Side-chain swaps in a minibinder against an Actinomycetes lipoprotein

The target was the lipoprotein with Yx(FWY)xxD motif from Actinomycetes.

Target sequence: MGSTKFSGSRRAIIALSFFAAALVAPSAARAESGVTGHAMTGLAAEQVTVQTRQGPMGTYLTDGQGRSLYLFEADTAGTSTCVDTCAAAWPPVITTGTPQAGSGVTADKLKTVARPDGSMQVVYDSHPLYLFVKDAKAGDTNGQGVNAFGALWWLVAPTGEAITTR

Starting binder sequence: DPRIEDRVEIIVIALEKLAERGQVGYLKKRRKKLTNKEDRRIMRRVIKAVKAGDFERAARLYLRLKRRQKRRAAQ

The two are predicted to dock like this:
């Protein structure tokens, strides 16, 4: 069913910064308090909120858009080992400022770690966090229990533990 | 085995995204770091298949390479 639509270019940039809200200056009333010096075109990073969501597997972490977040068992002690091809399938959660804790998230467990390219990945309870390319919408958990790139991938509970049920 | 086909599909998507972003160079950099001669040959074939748009073939070759590396790391 529709598998070749991945090459559809019309969204190429929706991510497309170009719209880029970027140019926006409007409402100068924005007060600039929301600092806009970020490189919005070409980079998908902004200050990240980590939230929780309830599901059949229990309470698990999501980003501010409700996308499920995963840990990678091959990562140790806050070190991110998923790079290049791995990161194309499991995009790291990148932030340009201090990650924010939503309800149910323990703020003291939120940290960041530098990736080889200099970007800052969100870490929760020593677990670098990732999205999954097959999760199409909020609430998808298609990465749960996946064995890819040499180790298992799990949703993360607010306690910091992997949710190892499938 | 559904587990193997899931892994193939994930790698297909990853390789497609690299190609769309013009980032085949990551694969070339990884190939240069490989010290095993057969592993380098397999990666060259992965890169060739990616450039040809044959992402399923590329993904299966990539998985073969990773399995070889895992076997050597274990013994």
């Amino acid at each position: 069913m529709g598998s070749t639509k991945f090459s559809g270019s019309r969204r190429a940039i929706i991510a497309l910064s170009f719209f880029a809200a970027a140019l926006v200056a409007p409402s100068a009333a924005r007060a600039e308090s929301g600092v806009t010096g970020h490189a919005m075109t070409g980079l998908a990073a902004e200050q990240v909120t980590v939230q929780t969501r309830q599901g059949p597997m229990g309470t698990y972490l999501t980003d501010g858009q409700g996308r499920s977040l995963y840990l990678f068992e091959a990562d140790t002690a806050g070190t991110s080992t998923c790079v290049d091809t791995c990161a194309a399938a499991w995009p790291p959660v990148i932030t340009t400022g201090t990650p924010q804790a939503g309800s149910g998230v323990t703020a003291d467990k939120l940290k960041t770690v530098a990736r080889p390219d200099g970007s800052m990945q969100v870490v929760y309870d020593s677990h670098p966090l990732y999205l999954f390319v097959k999760d199409a919408k909020a609430g998808d958990t298609n990465g749960q229990g996946v064995n890819a790139f040499g180790a298992l991938w799990w949703l993360v509970a607010p306690t910091g533990e992997a949710i190892t049920t499938r | 085995d559904p587990r193997i086909e899931d892994r193939v599909e994930i790698i297909v998507i990853a390789l497609e995204k690299l190609a769309e972003r013009g980032q085949v160079g990551y694969l070339k950099k990884r190939r240069k770091k490989l010290t095993n001669k057969e592993d380098r040959r397999i990666m060259r074939r992965v890169i060739k298949a990616v450039k040809a748009g044959d992402f399923e073939r590329a993904a299966r070759l990539y998985l073969r390479l990773k399995r070889r590396q895992k076997r050597r790391a274990a013994q």

Binding was never measured; all structures and outcomes here are computed predictions.

(1) The first mutant, E9A, replaced a glutamate in binder helix 1 that formed a salt bridge with target K134. The predicted interaction with the target suffered greatly, and the starting design remained the running best. No reliable bound arrangement emerged. Alanine has neither the charge nor the reach to pair with lysine, so the salt bridge may have been an important anchor.

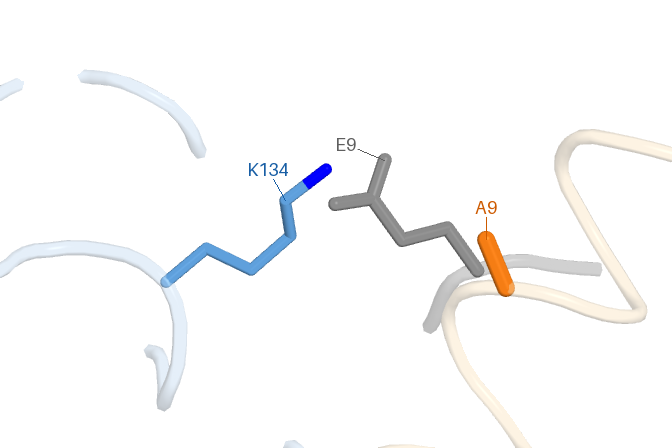
Binder swap E9A beside target K134, with the old side chain in gray, the new one in orange and the target residue in blue. Here and below, any dashes link polar atoms that lie close in one sampled model; the text follows the consensus of the predictions, so the two can differ.

(2) K17Q put a neutral amide in place of a helix 1 lysine that rested against target V133. With this swap, the binder was predicted to bind about as before, and the running best was retained. Q17 lay against target A88 instead. Binder I10 gained contact with target V146 and A148, while binder A14 lost contact with target A88 and A89. These gains and losses may have cancelled, and the lysine's charge appeared dispensable.

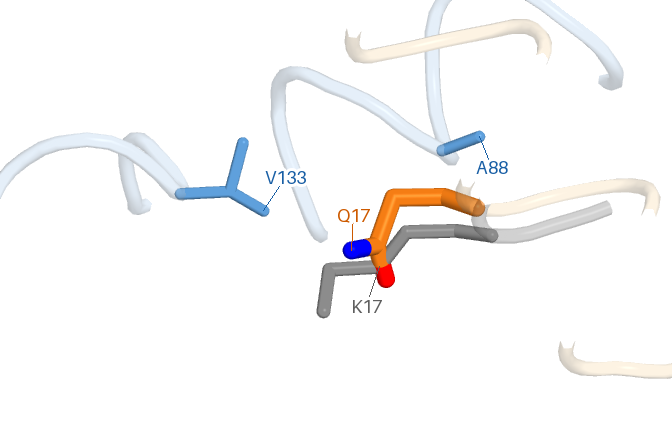
Binder swap K17Q with target A88 and V133.

(3) Y62T shortened a helix 4 tyrosine that packed against target T85 and F149. The swap appeared to leave predicted affinity far lower and was dropped. The binder could not be placed with confidence, probably because a small threonine could not fill the space that the aromatic ring had occupied against those residues.

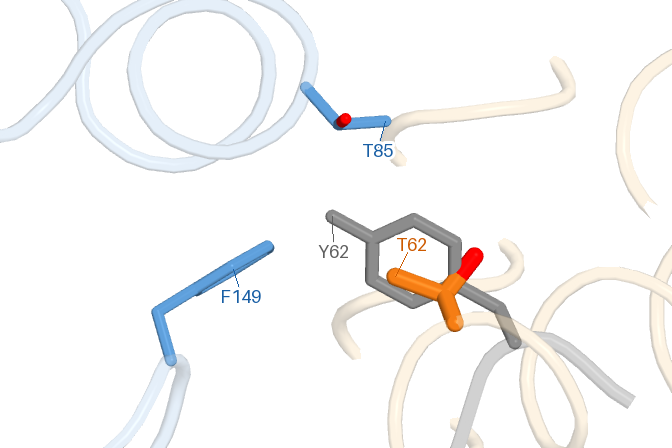
Binder swap Y62T with target T85 and F149.

(4) E9K+E20F changed two glutamates in helix 1: E9, which paired with target K134, and E20, which had no lasting target contact. The mutant was expected to grip the target far more loosely than the running best, and neither swap was kept. Its position on the target was uncertain. Repulsion between binder K9 and target K134 was plausible, although E9A suggested that losing the salt bridge could suffice. The effect of E20F was not isolated.

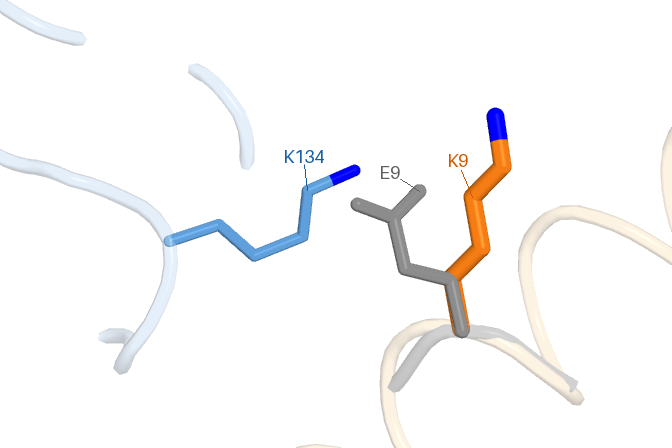
Binder swap E9K with target K134, the mutant superimposed on the earlier design's pose.

(5) R7L+K17F made two basic positions in helix 1 hydrophobic. R7 had grazed target N147, and K17 had leaned on target V133. The computed verdict for binding was severe impairment, and the pair was discarded. No dependable complex was available to explain why. Since K17Q had been tolerated, the loss of R7 or the bulk of F17 seemed a likelier cause than the loss of the lysine's charge.

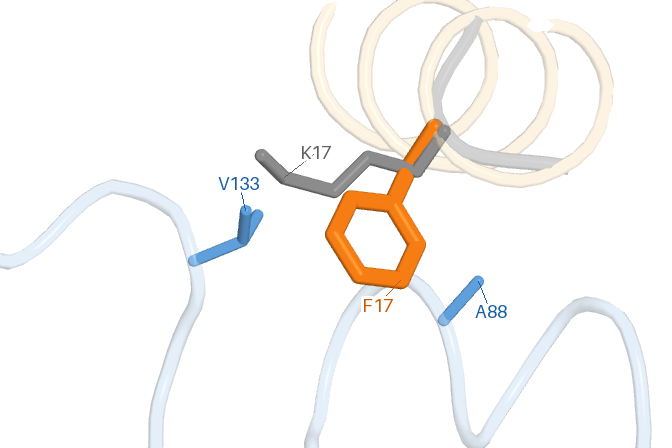
Binder swap K17F with target A88 and V133, the mutant superimposed on the earlier design's pose.

(6) E9Y exchanged the acidic partner of target K134 for a tyrosine. The modelled interaction suffered heavily, and E9 stayed. The mutant had no well-defined binding mode. An aromatic ring can associate with a lysine, but here it apparently could not substitute for a negative charge.

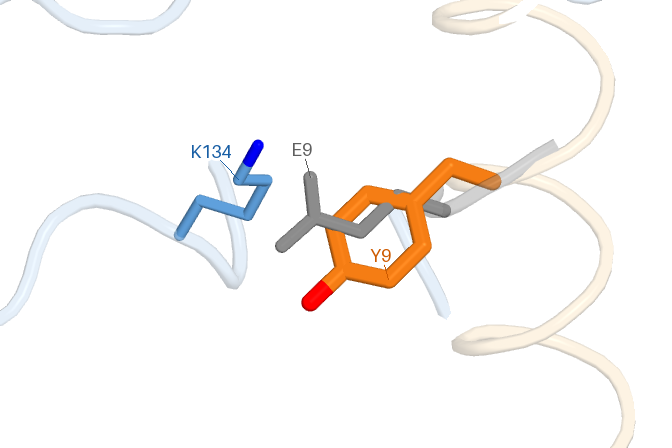
Binder swap E9Y with target K134.

(7) E9R placed an arginine at the same helix 1 position, where glutamate had bridged to target K134. Carrying this swap, the binder was predicted to bind much more loosely, so the running best was unchanged. Again, no trustworthy placement resulted. Small, aromatic and basic replacements had all fared poorly, which pointed to the missing carboxylate as the shared cause.

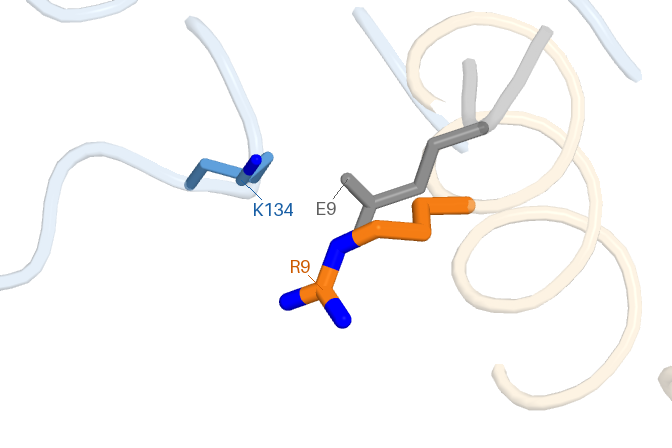
Binder swap E9R with target K134.

(8) I10M replaced the helix 1 isoleucine that sat against target F132 with a longer, unbranched side chain. This seemed to leave computed affinity far lower, and I10 was retained. The complex could not be modelled with confidence. Because both residues are hydrophobic, the position probably depended on the compact, branched shape of isoleucine.

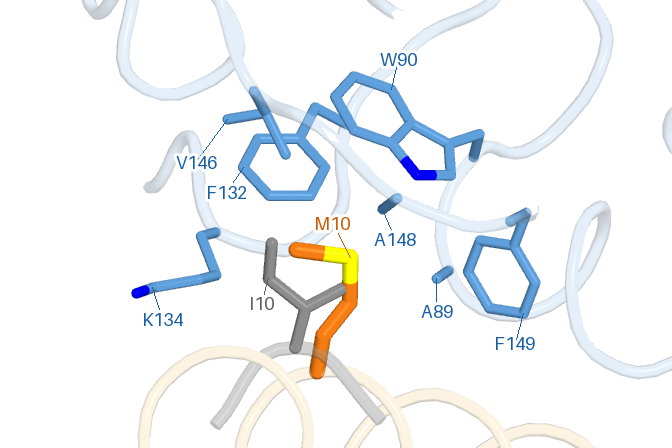
Binder swap I10M among target residues including W90, F132, V146 and F149.

(9) E16L introduced a leucine at a helix 1 position where glutamate made no persistent target contact. With the swap made, the predicted grip was much looser than that of the running best, and the mutant was set aside. Its bound arrangement was unresolved, and the contacts did not explain the loss.

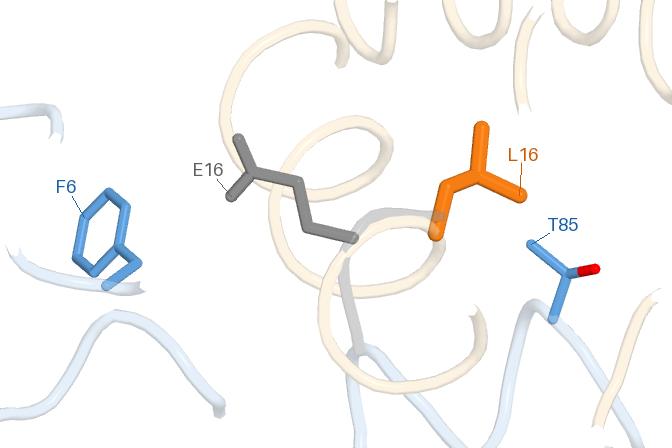
Binder swap E16L with target F6 and T85, the mutant superimposed on the earlier design's pose.

(10) K66E reversed the charge of a helix 4 lysine that had no stable contact with the target. The verdict for predicted binding was a large improvement, and the mutant became the running best. The binder shifted on the target, and E66 brushed target F149. So light a contact hardly explained the gain. The reversal may instead have eased repulsion within the lysine- and arginine-rich helix or favored the new seating.

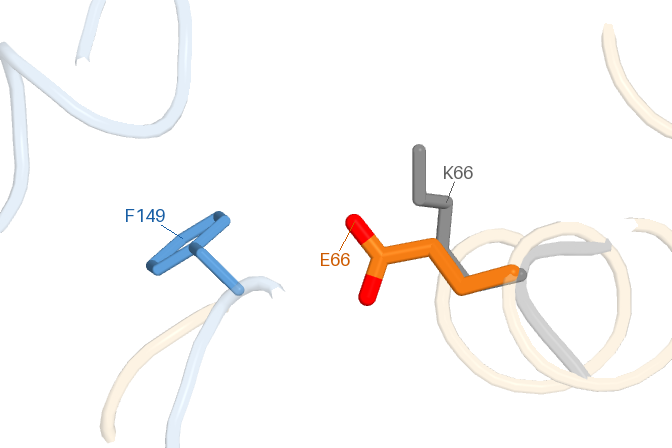
Binder swap K66E with target F149, the earlier binder superimposed on the mutant's pose.

(11) D6Q, made on the K66E background, replaced a helix 1 aspartate that had no regular partner on the target. The predicted interaction benefited, and the swap joined the running best. Q6 made marginal contact with target V146. Being longer and uncharged, glutamine may have been better suited to approaching this nonpolar side chain.

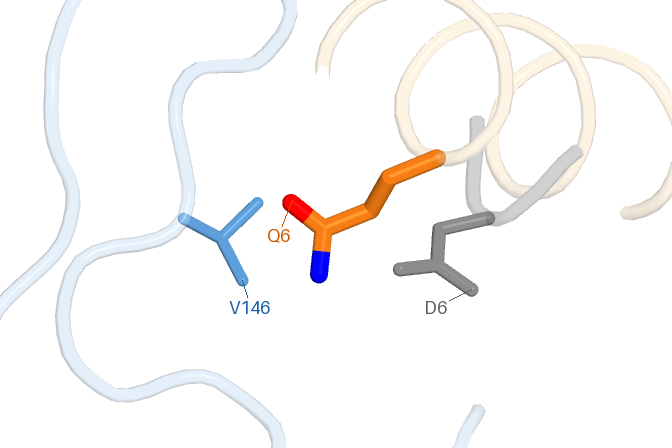
Binder swap D6Q with target V146.

(12) I10F substituted an aromatic ring for the isoleucine that still packed against target F132. In this form, the binder was predicted to bind far more loosely, and the swap was not carried forward. No convincing bound structure was obtained. The larger, rigid ring probably did not fit the space that isoleucine occupied.

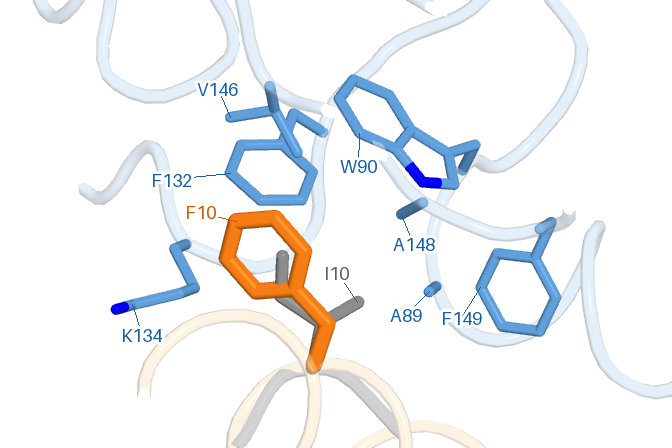
Binder swap I10F among target residues including W90, F132 and F149, the mutant superimposed on the earlier design's pose.

(13) I10Y replaced the same neighbor of target F132 with a hydroxyl-bearing ring. Modelled affinity appeared to end up far lower, leaving the running best in place. The binder's placement was again uncertain. Together with I10M and I10F, the result suggested a closely fitted site with little tolerance for longer side chains, whether flexible or aromatic.

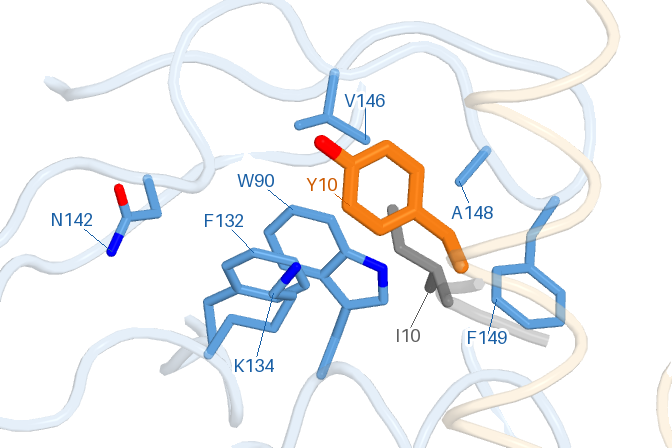
Binder swap I10Y among target residues including W90, F132, N142 and F149.

(14) I13E put a charge in place of the helix 1 isoleucine lying against target V133 and K134. The mutant was expected to grip more loosely than the running best and was not kept. E13 only skimmed those residues, and the salt bridge between binder E9 and target K134 was lost. Isoleucine had probably covered the valine and the hydrocarbon stem of the lysine, helping to position K134 for E9 in a way that another acid could not.

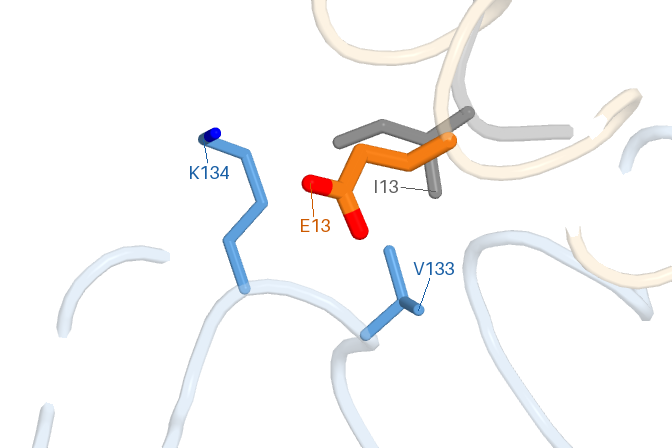
Binder swap I13E with target V133 and K134.

(15) R3E+K70L combined a charge reversal in helix 1, where R3 had no consistent target contact, with a hydrophobic swap in helix 4, where K70 just reached target G150. The computed verdict for binding was improvement, and both swaps were kept. E3 lightly touched target N147, while L70 settled against G150. Leucine may have suited the backbone exposed at this glycine, and both swaps reduced the binder's positive charge, but neither could be credited alone.

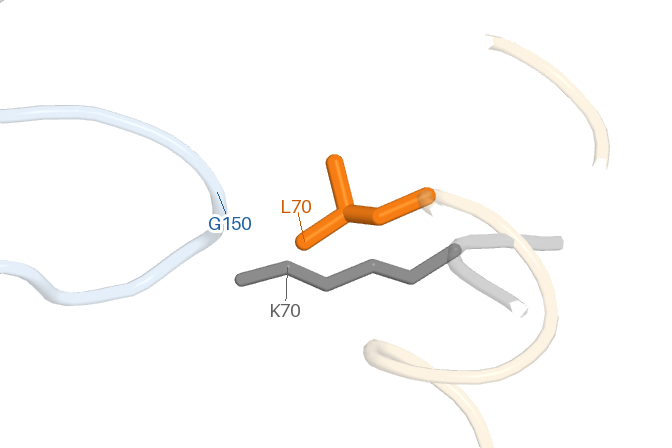
Binder swap K70L with target G150.

The best design overall carried R3E+D6Q+K66E+K70L and was predicted to bind far better than the starting design.

Final binder sequence: DPEIEQRVEIIVIALEKLAERGQVGYLKKRRKKLTNKEDRRIMRRVIKAVKAGDFERAARLYLRLERRQLRRAAQ

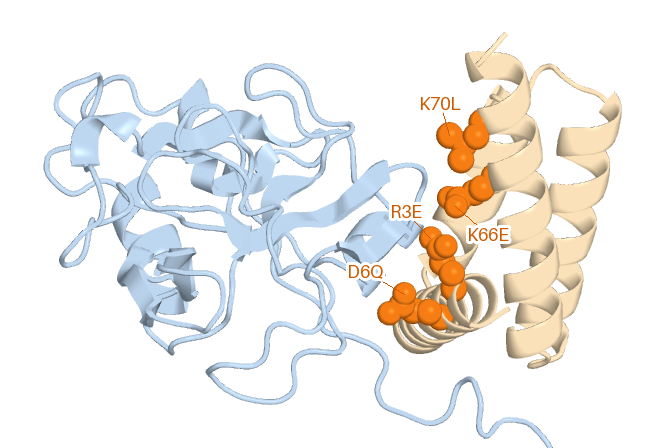
The whole final complex, with the target in pale blue, the binder in pale orange and the side chains that differ from the start as orange spheres.

The final interface was modelled with confidence. Binder E9, I10, I13, K17 and Y62 kept their original partners. Binder A14 and L18 lay against target T85 and A88, with A14 also reaching A89, and binder R7 formed a hydrogen bond to the backbone of target N147. Binder I11 and E66 joined Y62 around target F149, and binder L70 covered the adjacent G150. In helix 2, Y26 still rested on target D84, but the starting salt bridge from binder R30 to D84 was absent.

For this target, the predictions favored a binder with glutamate at position 9 to pair with target K134, a compact, branched isoleucine at 10 against F132, a nonpolar side chain at 13 over V133 and K134, and a large aromatic at 62 against T85 and F149. Around that core, they favored glutamate at 66, glutamine at 6, and glutamate at 3 together with leucine at 70, while position 17 accepted lysine or glutamine. They argued against removing the acid at 9, lengthening 10, placing an acid at 13 or shrinking 62. E16L and the R7L+K17F pair were also disfavored, for less clear reasons.